A tyrosine closes the chain of Immunity protein 50, from a Paenibacillus polymorphic toxin system, and marks one edge of a surface made of helix, short strands and loops. That surface was the site examined here for a 79-residue minibinder. All structures and binding outcomes below came from a prediction model, and none was measured.

Target sequence: MLPLSNKITLSSIDNSAKLELATRYLVRIKFTFGLTAVTKFRSHTSHFCVRKEQIEDFVHCINSQEKVIELQVNDSDGYIRIQFQKNNIIVRAQISGSYEDNIYIEFITGSKALLKFTGGLRDLLSFEDAY

Starting binder: MSRLVEELRRDGFEVESDGDKYRVRRRGRVVEIEVRDPLVIARFPVRRGRSERVFIMEAFLDDEEDIEILLRRVRRVLA

Predicted starting complex, target first:
């Protein structure tokens, strides 16, 4: 039996880049993710600590297709930003553990990939509401 | 960890152990628990329509409050 995924993924249209949120928590610190930015030649992961309400708002704003939507980490300068611009969905993210390890990533994603990503976030919210 | 297993069995859960890995069952549901000192790692399979995912929670083995929180979540998932 193949293991079930603990990752919520947002890939670029050309599959050259992606963001992965690993749904793995310390029991006392909910909504701490491992956020990984992956390109062909590099991968960088940091903690991405946000509140439940921030995730709820982020998903709502994406579904409403607000022009610029941002999920900002409260304890660092990390973020994920979604921008709807003409024919494109632009993903921007900063992966930050310390100032010397910052990685910035930017790519174009598709509407199906974005829907899958927000579906994964809704699955997480539903698990937390039910249990 | 033997105390944790004894508590779960007292609560009516089936617990199968294989070294540092444990399967906790009730009513056809399973939570997998693995001890990797200093952590206890629990894997909660979740079905949502067509998709299945796993959510992973970690607790410090020597932290009684962490373990209590982890056990509470296991009990709710297997209820």

The starting binder had no reliable pose on the target. Each candidate carried one or two substitutions in the binder and was compared with the baseline, the best design up to that point.

With R53E/E65A, the binder likely ranked below the baseline. The substitutions reversed a positive charge on its fifth strand and removed a negative one from its second helix. Neither design docked convincingly, so no contact could explain the difference.

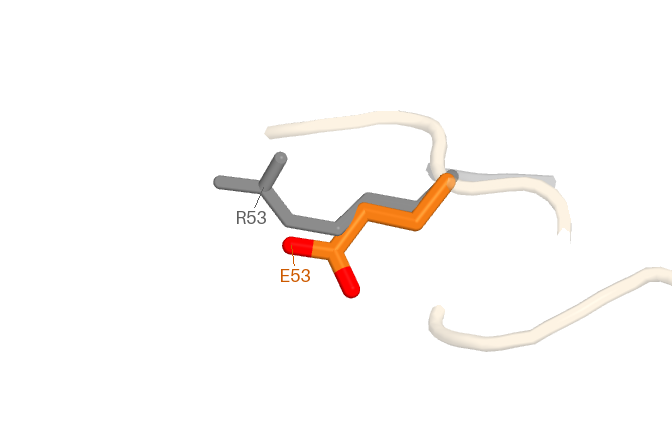
R53E, with the old binder laid onto the new pose and no target residue near enough to draw; close-ups show old side chains in gray, new ones in orange and target residues in blue. Only one of the repeated predictions is pictured each time, with dashes for its possible hydrogen bonds; the text counts only contacts that most of the models share.

For E58R, another charge reversal on the fifth strand, the computed outcome was negative for binding. The pose stayed uncertain, leaving the cause unknown.

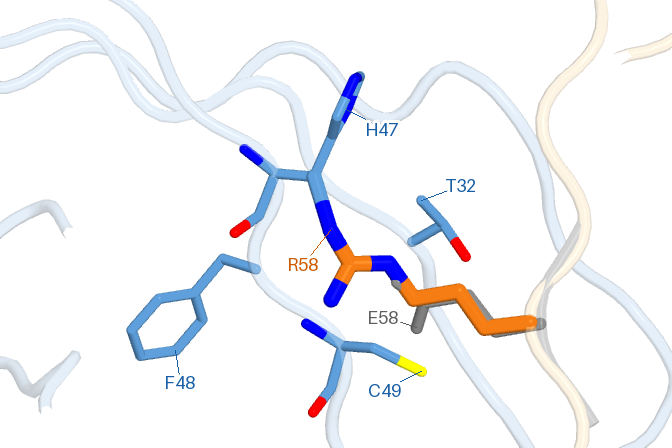
E58R near target T32, H47, F48 and C49, with the old binder laid onto the new pose.

The M57Q variant's predicted engagement with the target intensified. A defined pose appeared, in which the glutamine lay against target Y25 and hydrogen-bonded to the backbone of target L26. Methionine has no amide with which to make that bond, so the new group may have helped fix the fifth strand in place. M57Q entered the baseline.

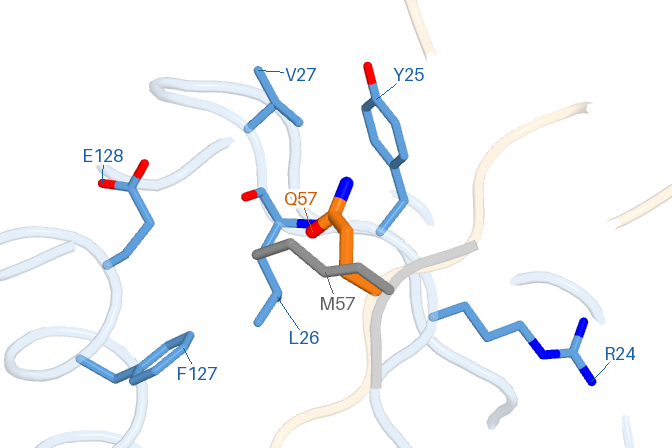
M57Q among target R24, Y25, L26, V27, F127 and E128.

The modelled effect of R53E/R73A on engagement was a large reduction, and the defined pose disappeared. Binder R53 had formed a salt bridge with target D123 and a hydrogen bond to the backbone of target K7. From the second helix, R73 had paired with target E128, packed against F127 and Y131, and bonded to the L26 and Y131 backbones. Glutamate would likely repel the nearby aspartate, and alanine is too short to replace an arginine's contacts, so either change could have been responsible.

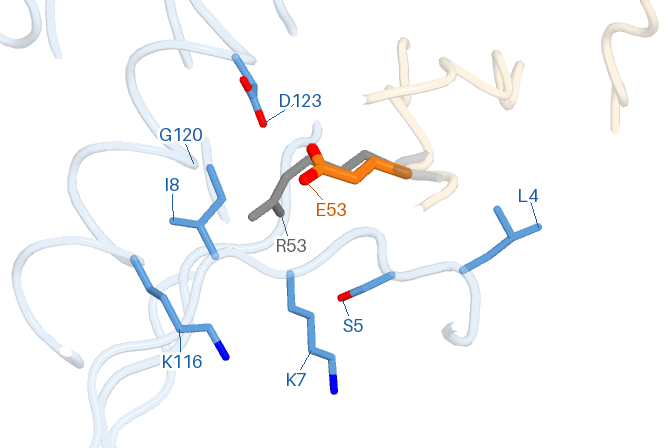
R53E near target K7, G120 and D123, with the variant laid onto the earlier pose.

Next to the baseline, the F55Y variant was predicted to bind better. The phenylalanine had rested against target D123, L124 and F127. Tyrosine kept the last two contacts, reached target T23 and hydrogen-bonded to the D123 backbone. Retaining the ring while adding a hydroxyl apparently suited this partly polar spot, even though binder R53 lost its packing and salt bridge with D123. F55Y was carried forward.

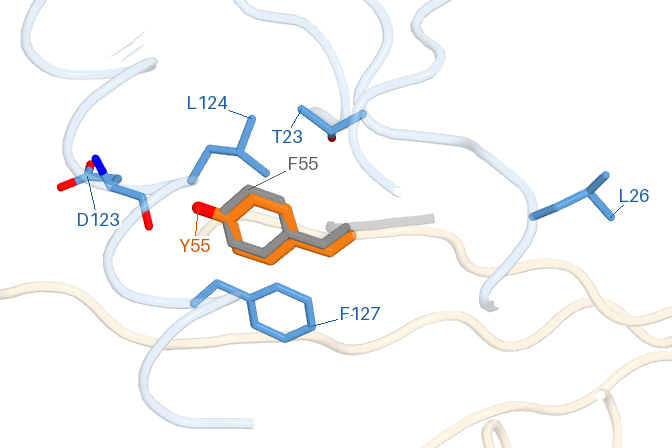
F55Y beside target T23, L26, D123, L124 and F127.

With R53K/R76N, the binder likely ranked far below the baseline, and its placement became unreliable. Binder R53 had bonded to the target K7 backbone, while R76, on the second helix, had packed against target Y131 and bonded to its backbone. Lysine keeps the charge but offers fewer hydrogen-bonding options, and asparagine gives up both charge and reach. Their separate costs could not be determined.

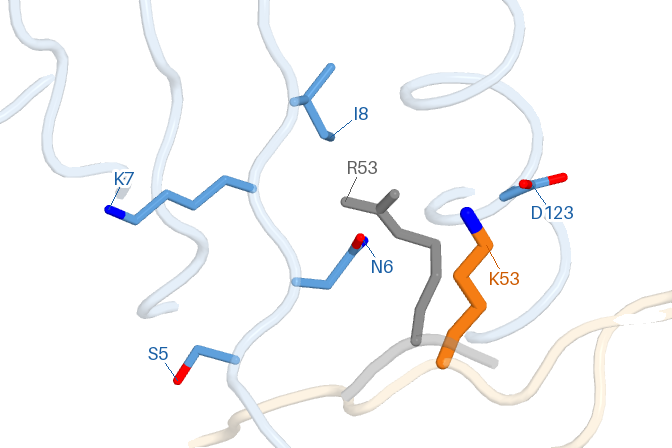
R53K near target S5, N6, K7, I8 and D123.

The computed outcome for I56L/D66E was negative for binding. Binder I56 had touched target N6 and R24, and its backbone had paired with those of target T23 and Y25. Leucine retained only the N6 contact and a bond to T23, perhaps because it favors a strand less than β-branched isoleucine does. On the second helix, D66 had formed a salt bridge with target R28, whereas the glutamate found no lasting partner. Both losses may have contributed.

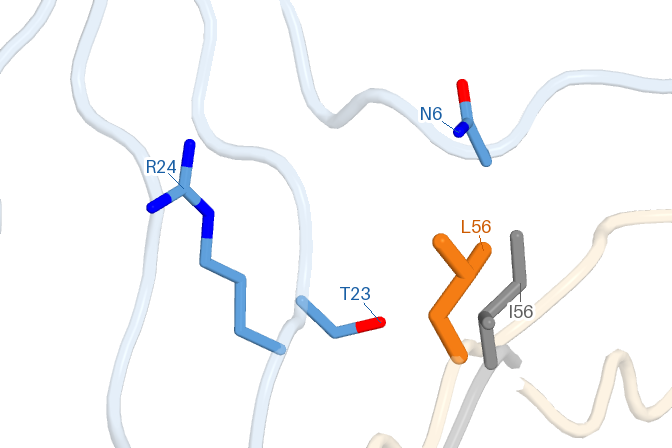
I56L beside target N6, T23 and R24.

The V77F variant's engagement with the target likely strengthened. Both side chains lay against target Y131 from the second helix, but phenylalanine offered a broader surface, which may have seated the tyrosine better. Elsewhere, binder R29 gained a hydrogen bond to Y131, and Q57 replaced R73 against target F127, so part of the benefit could have been indirect. V77F joined the baseline.

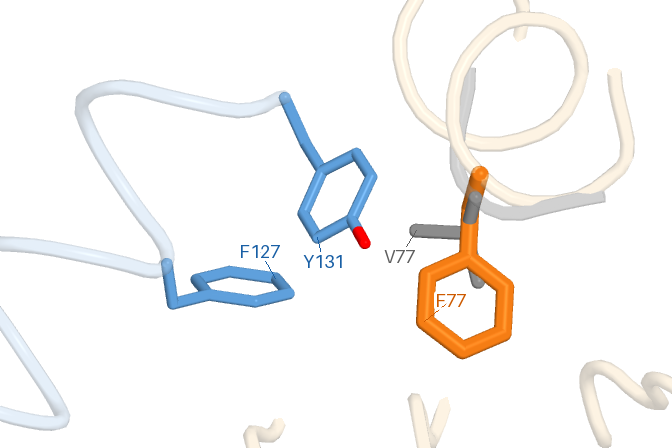
V77F next to target F127 and Y131.

The predicted effect of I69R was a sharp drop in engagement. The isoleucine, also on the second helix, had packed against target V27 and R28. Arginine kept only V27 and brought a positive charge to a position that had adjoined a target arginine. Binder E52 and R73 picked up contacts, but I56 lost its backbone pairing with target T23 and Y25, suggesting that a poor fit on the helix had disturbed the strand too.

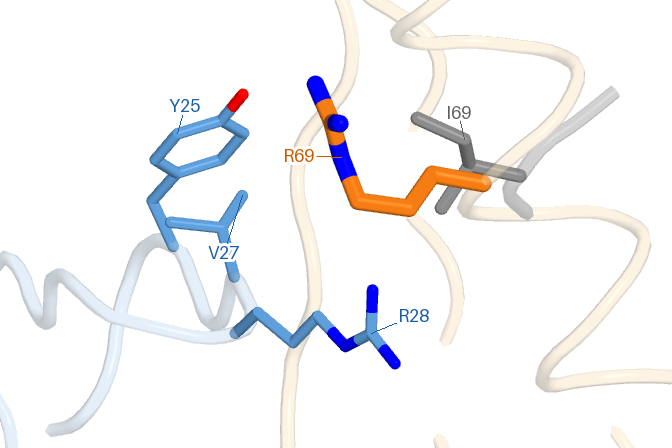
I69R facing target Y25, V27 and R28.

Compared with the baseline, the F44E variant was expected to bind much worse. F44, on the binder's fourth strand, had packed against target F127. A carboxylate is costly to bury against an aromatic ring, which plausibly explains why no dependable pose remained.

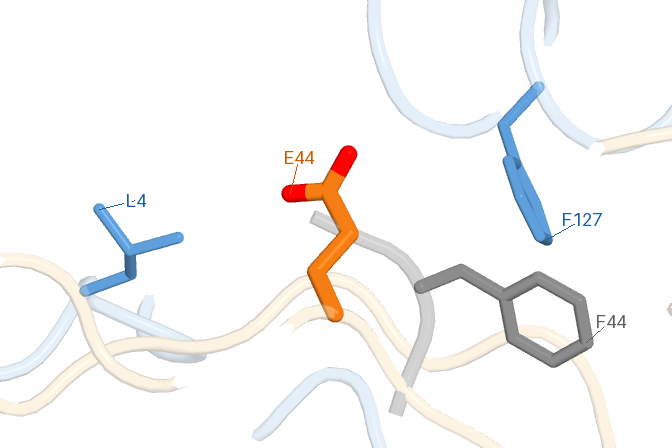
F44E near target L4 and F127, with the variant laid onto the earlier pose.

With D66A, the binder likely fell far below the baseline, again without a settled pose. The aspartate had touched target V27 while forming its salt bridge with target R28. Alanine cannot pair with arginine, so the result pointed to that bridge as an anchor for the helix.

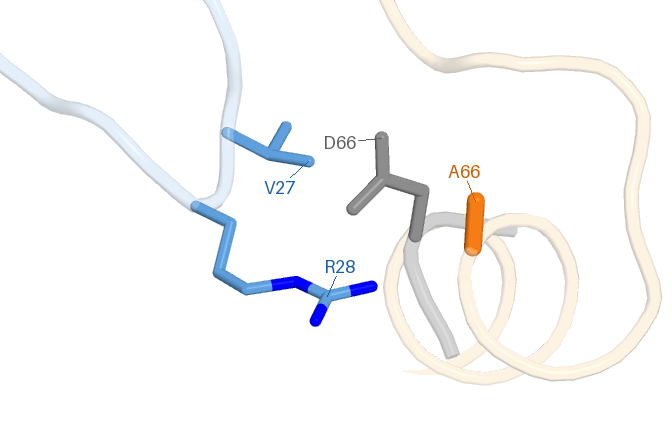
D66A near target V27 and R28, with the variant laid onto the earlier pose.

For R53Q/D66E, the calculation came out negative for binding. The glutamine bonded to the backbone of target S5 in place of K7, and binder Q57 lost touch with target F127. This time E66 kept the salt bridge and packed against target V27 and R28. An acid at this position was thus compatible with a defined pose, though the decline could not be assigned to either substitution.

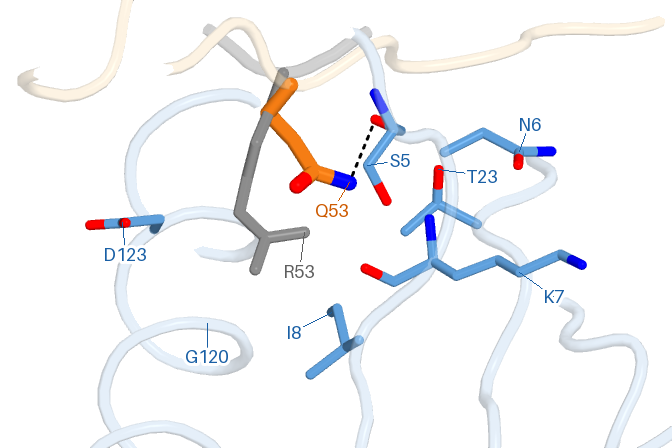
R53Q near target S5, N6, K7, T23 and D123.

The Y55E variant's modelled engagement faded severely, and it no longer docked with confidence. Binder Y55 had covered target L124 and F127 and bonded to the D123 backbone. Glutamate removed the ring and put a negative charge near that aspartate. Together with the earlier phenylalanine, this suggested that the position needed an aromatic surface first, with the hydroxyl as a refinement.

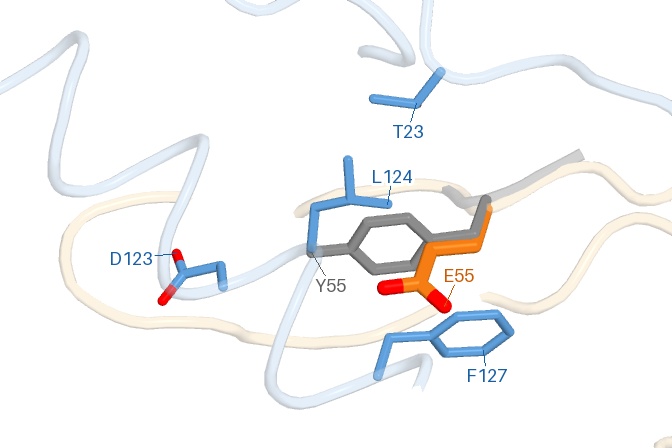
Y55E near target T23, D123, L124 and F127, with the variant laid onto the earlier pose.

The computed effect of D66N was a large reduction in engagement, with no trustworthy pose. Asparagine nearly matches aspartate in size and shape, but cannot form the salt bridge with target R28. This made the substitution a cleaner test than alanine, and implied that the charge itself mattered.

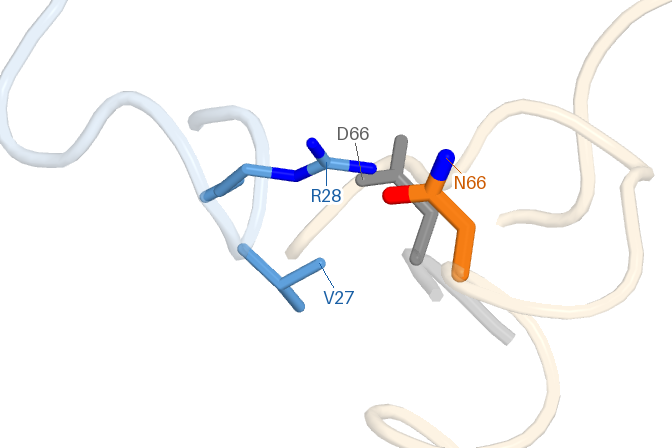
D66N near target V27 and R28, with the variant laid onto the earlier pose.

Set against the baseline, the R48K/D66N variant was predicted to bind far worse and had no clear placement. R48, on the binder's fourth strand, had packed against target D123 and formed a salt bridge with it. Since D66N alone had already caused a similar loss, the candidate revealed little about the lysine.

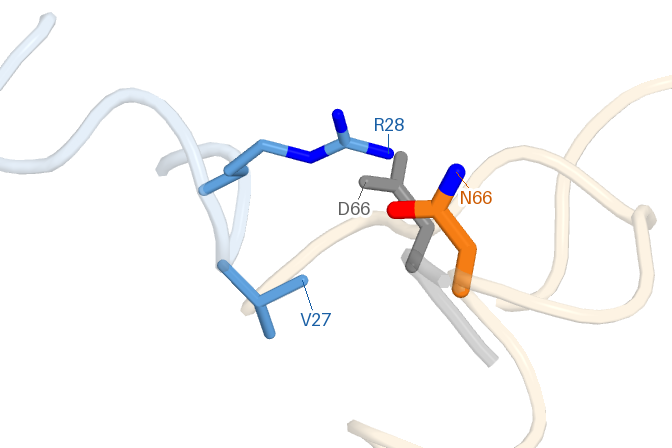
D66N from the R48K/D66N candidate near target V27 and R28, with the variant laid onto the earlier pose.

With I41V, the binder likely ranked alongside the baseline. The isoleucine had reached from the fourth strand to target R24, which the shorter valine only grazed, and binder R48 stopped packing against target D123. Both contacts seemed dispensable, but with no gain the baseline kept I41.

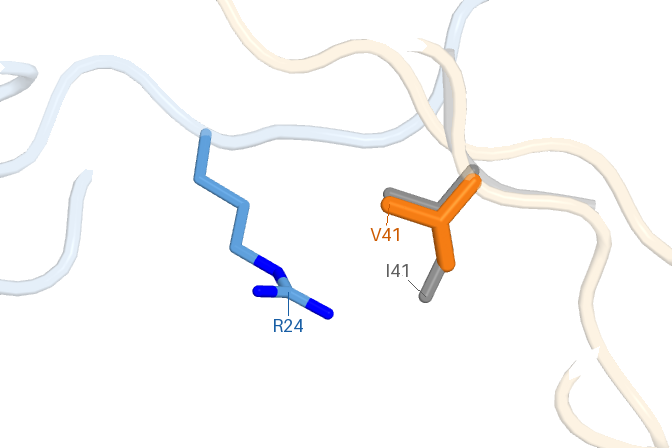
I41V beside target R24.

For R73F, the computed outcome was strongly negative for binding, and the pose became uncertain. Binder R73 had formed a salt bridge with target E128 and lain against Y131, despite sitting near the like-charged target K30. Phenylalanine could offer packing but no charge. As with the earlier alanine, the lost pairing with E128 was a plausible cause.

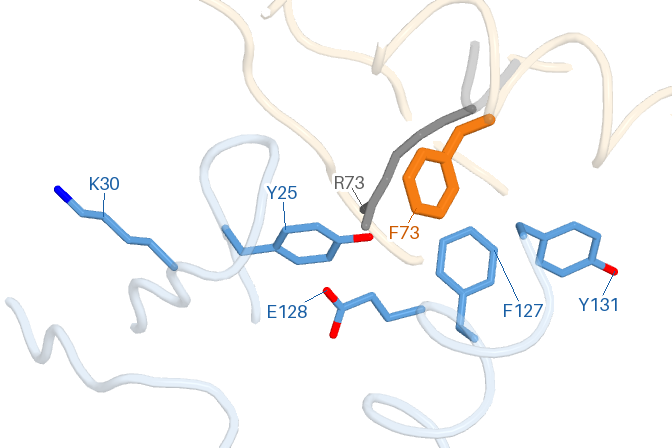
R73F among target Y25, K30, F127, E128 and Y131.

The R48N/E58D variant's engagement with the target likely increased. Asparagine gave up the salt bridge with target D123 and only brushed that residue. Aspartate preserved what the glutamate had done: packing against target R24 and L26, a salt bridge with R24, and backbone pairing with Y25 and V27. Elsewhere, binder R47 met target L4, F77 reached target F127, and binder R36 no longer sat near the like-charged R24, while Q57 left F127 and binder E65 lost a salt bridge with target R28. The gain may have come from this resettling, and neither substitution could be credited alone. Both were kept.

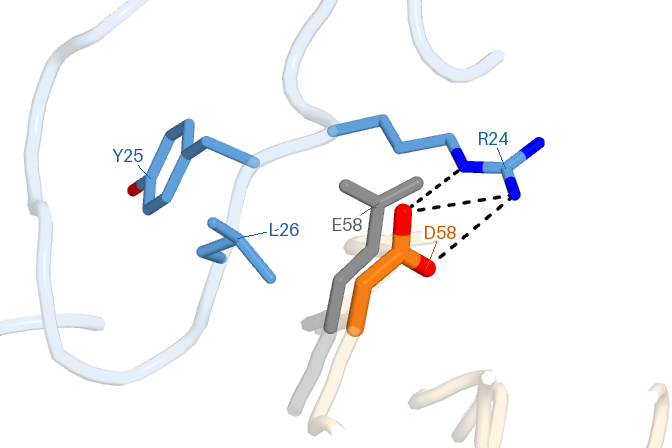
E58D against target R24, Y25 and L26.

The predicted effect of R50W on engagement was a steep reduction, with no reliable pose. R50 sat in a binder loop and had no persistent target partner, so the contacts did not explain this result.

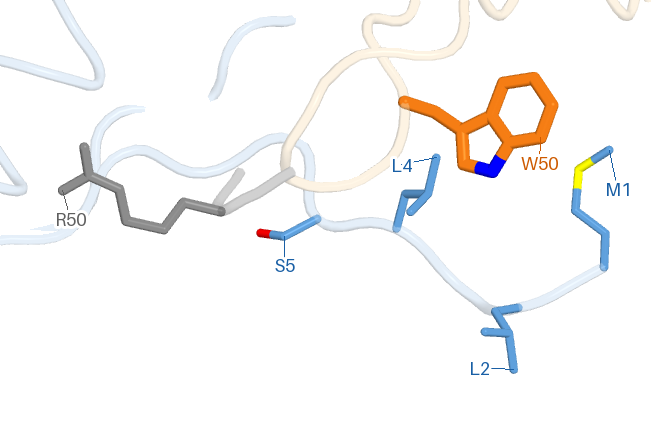
R50W near target M1, L2, L4 and S5, with the variant laid onto the earlier pose.

The best design overall combined R48N, F55Y, M57Q, E58D and V77F. It had a confidently modelled interface and was predicted to bind far better than the starting binder.

Final binder: MSRLVEELRRDGFEVESDGDKYRVRRRGRVVEIEVRDPLVIARFPVRNGRSERVYIQDAFLDDEEDIEILLRRVRRFLA

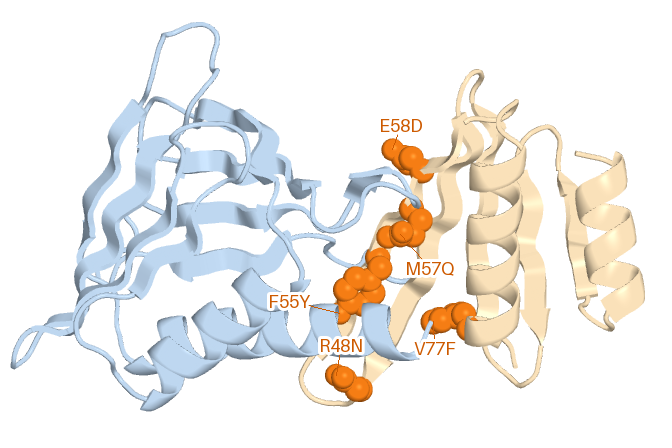
The final complex, with the target in pale blue, the binder in pale orange and the side chains that differ from the start as orange spheres.

The predictions favored a binder that laid a strand along the target, with the backbones of V54, I56 and D58 bonding to target S5, T23, Y25 and V27. On that strand they preferred glutamine at 57, against target Y25, and kept isoleucine at 56 and an acid at 58, facing target R24. They also favored aromatic residues around target L124, F127 and Y131, supplied by binder F44, Y55 and F77. The helix was best served by aspartate at 66 for target R28, hydrophobic isoleucine at 69 against target V27, and arginine at 73 for target E128. Binder R53 and R76 appeared worth keeping, although they were changed only alongside other residues, whereas position 41 tolerated valine and the salt bridge from position 48 was expendable. The changes to avoid, by these predictions, were putting charges in place of the packing residues at 44, 55 and 69, neutralizing 66 or 73, and placing tryptophan in the loop at 50.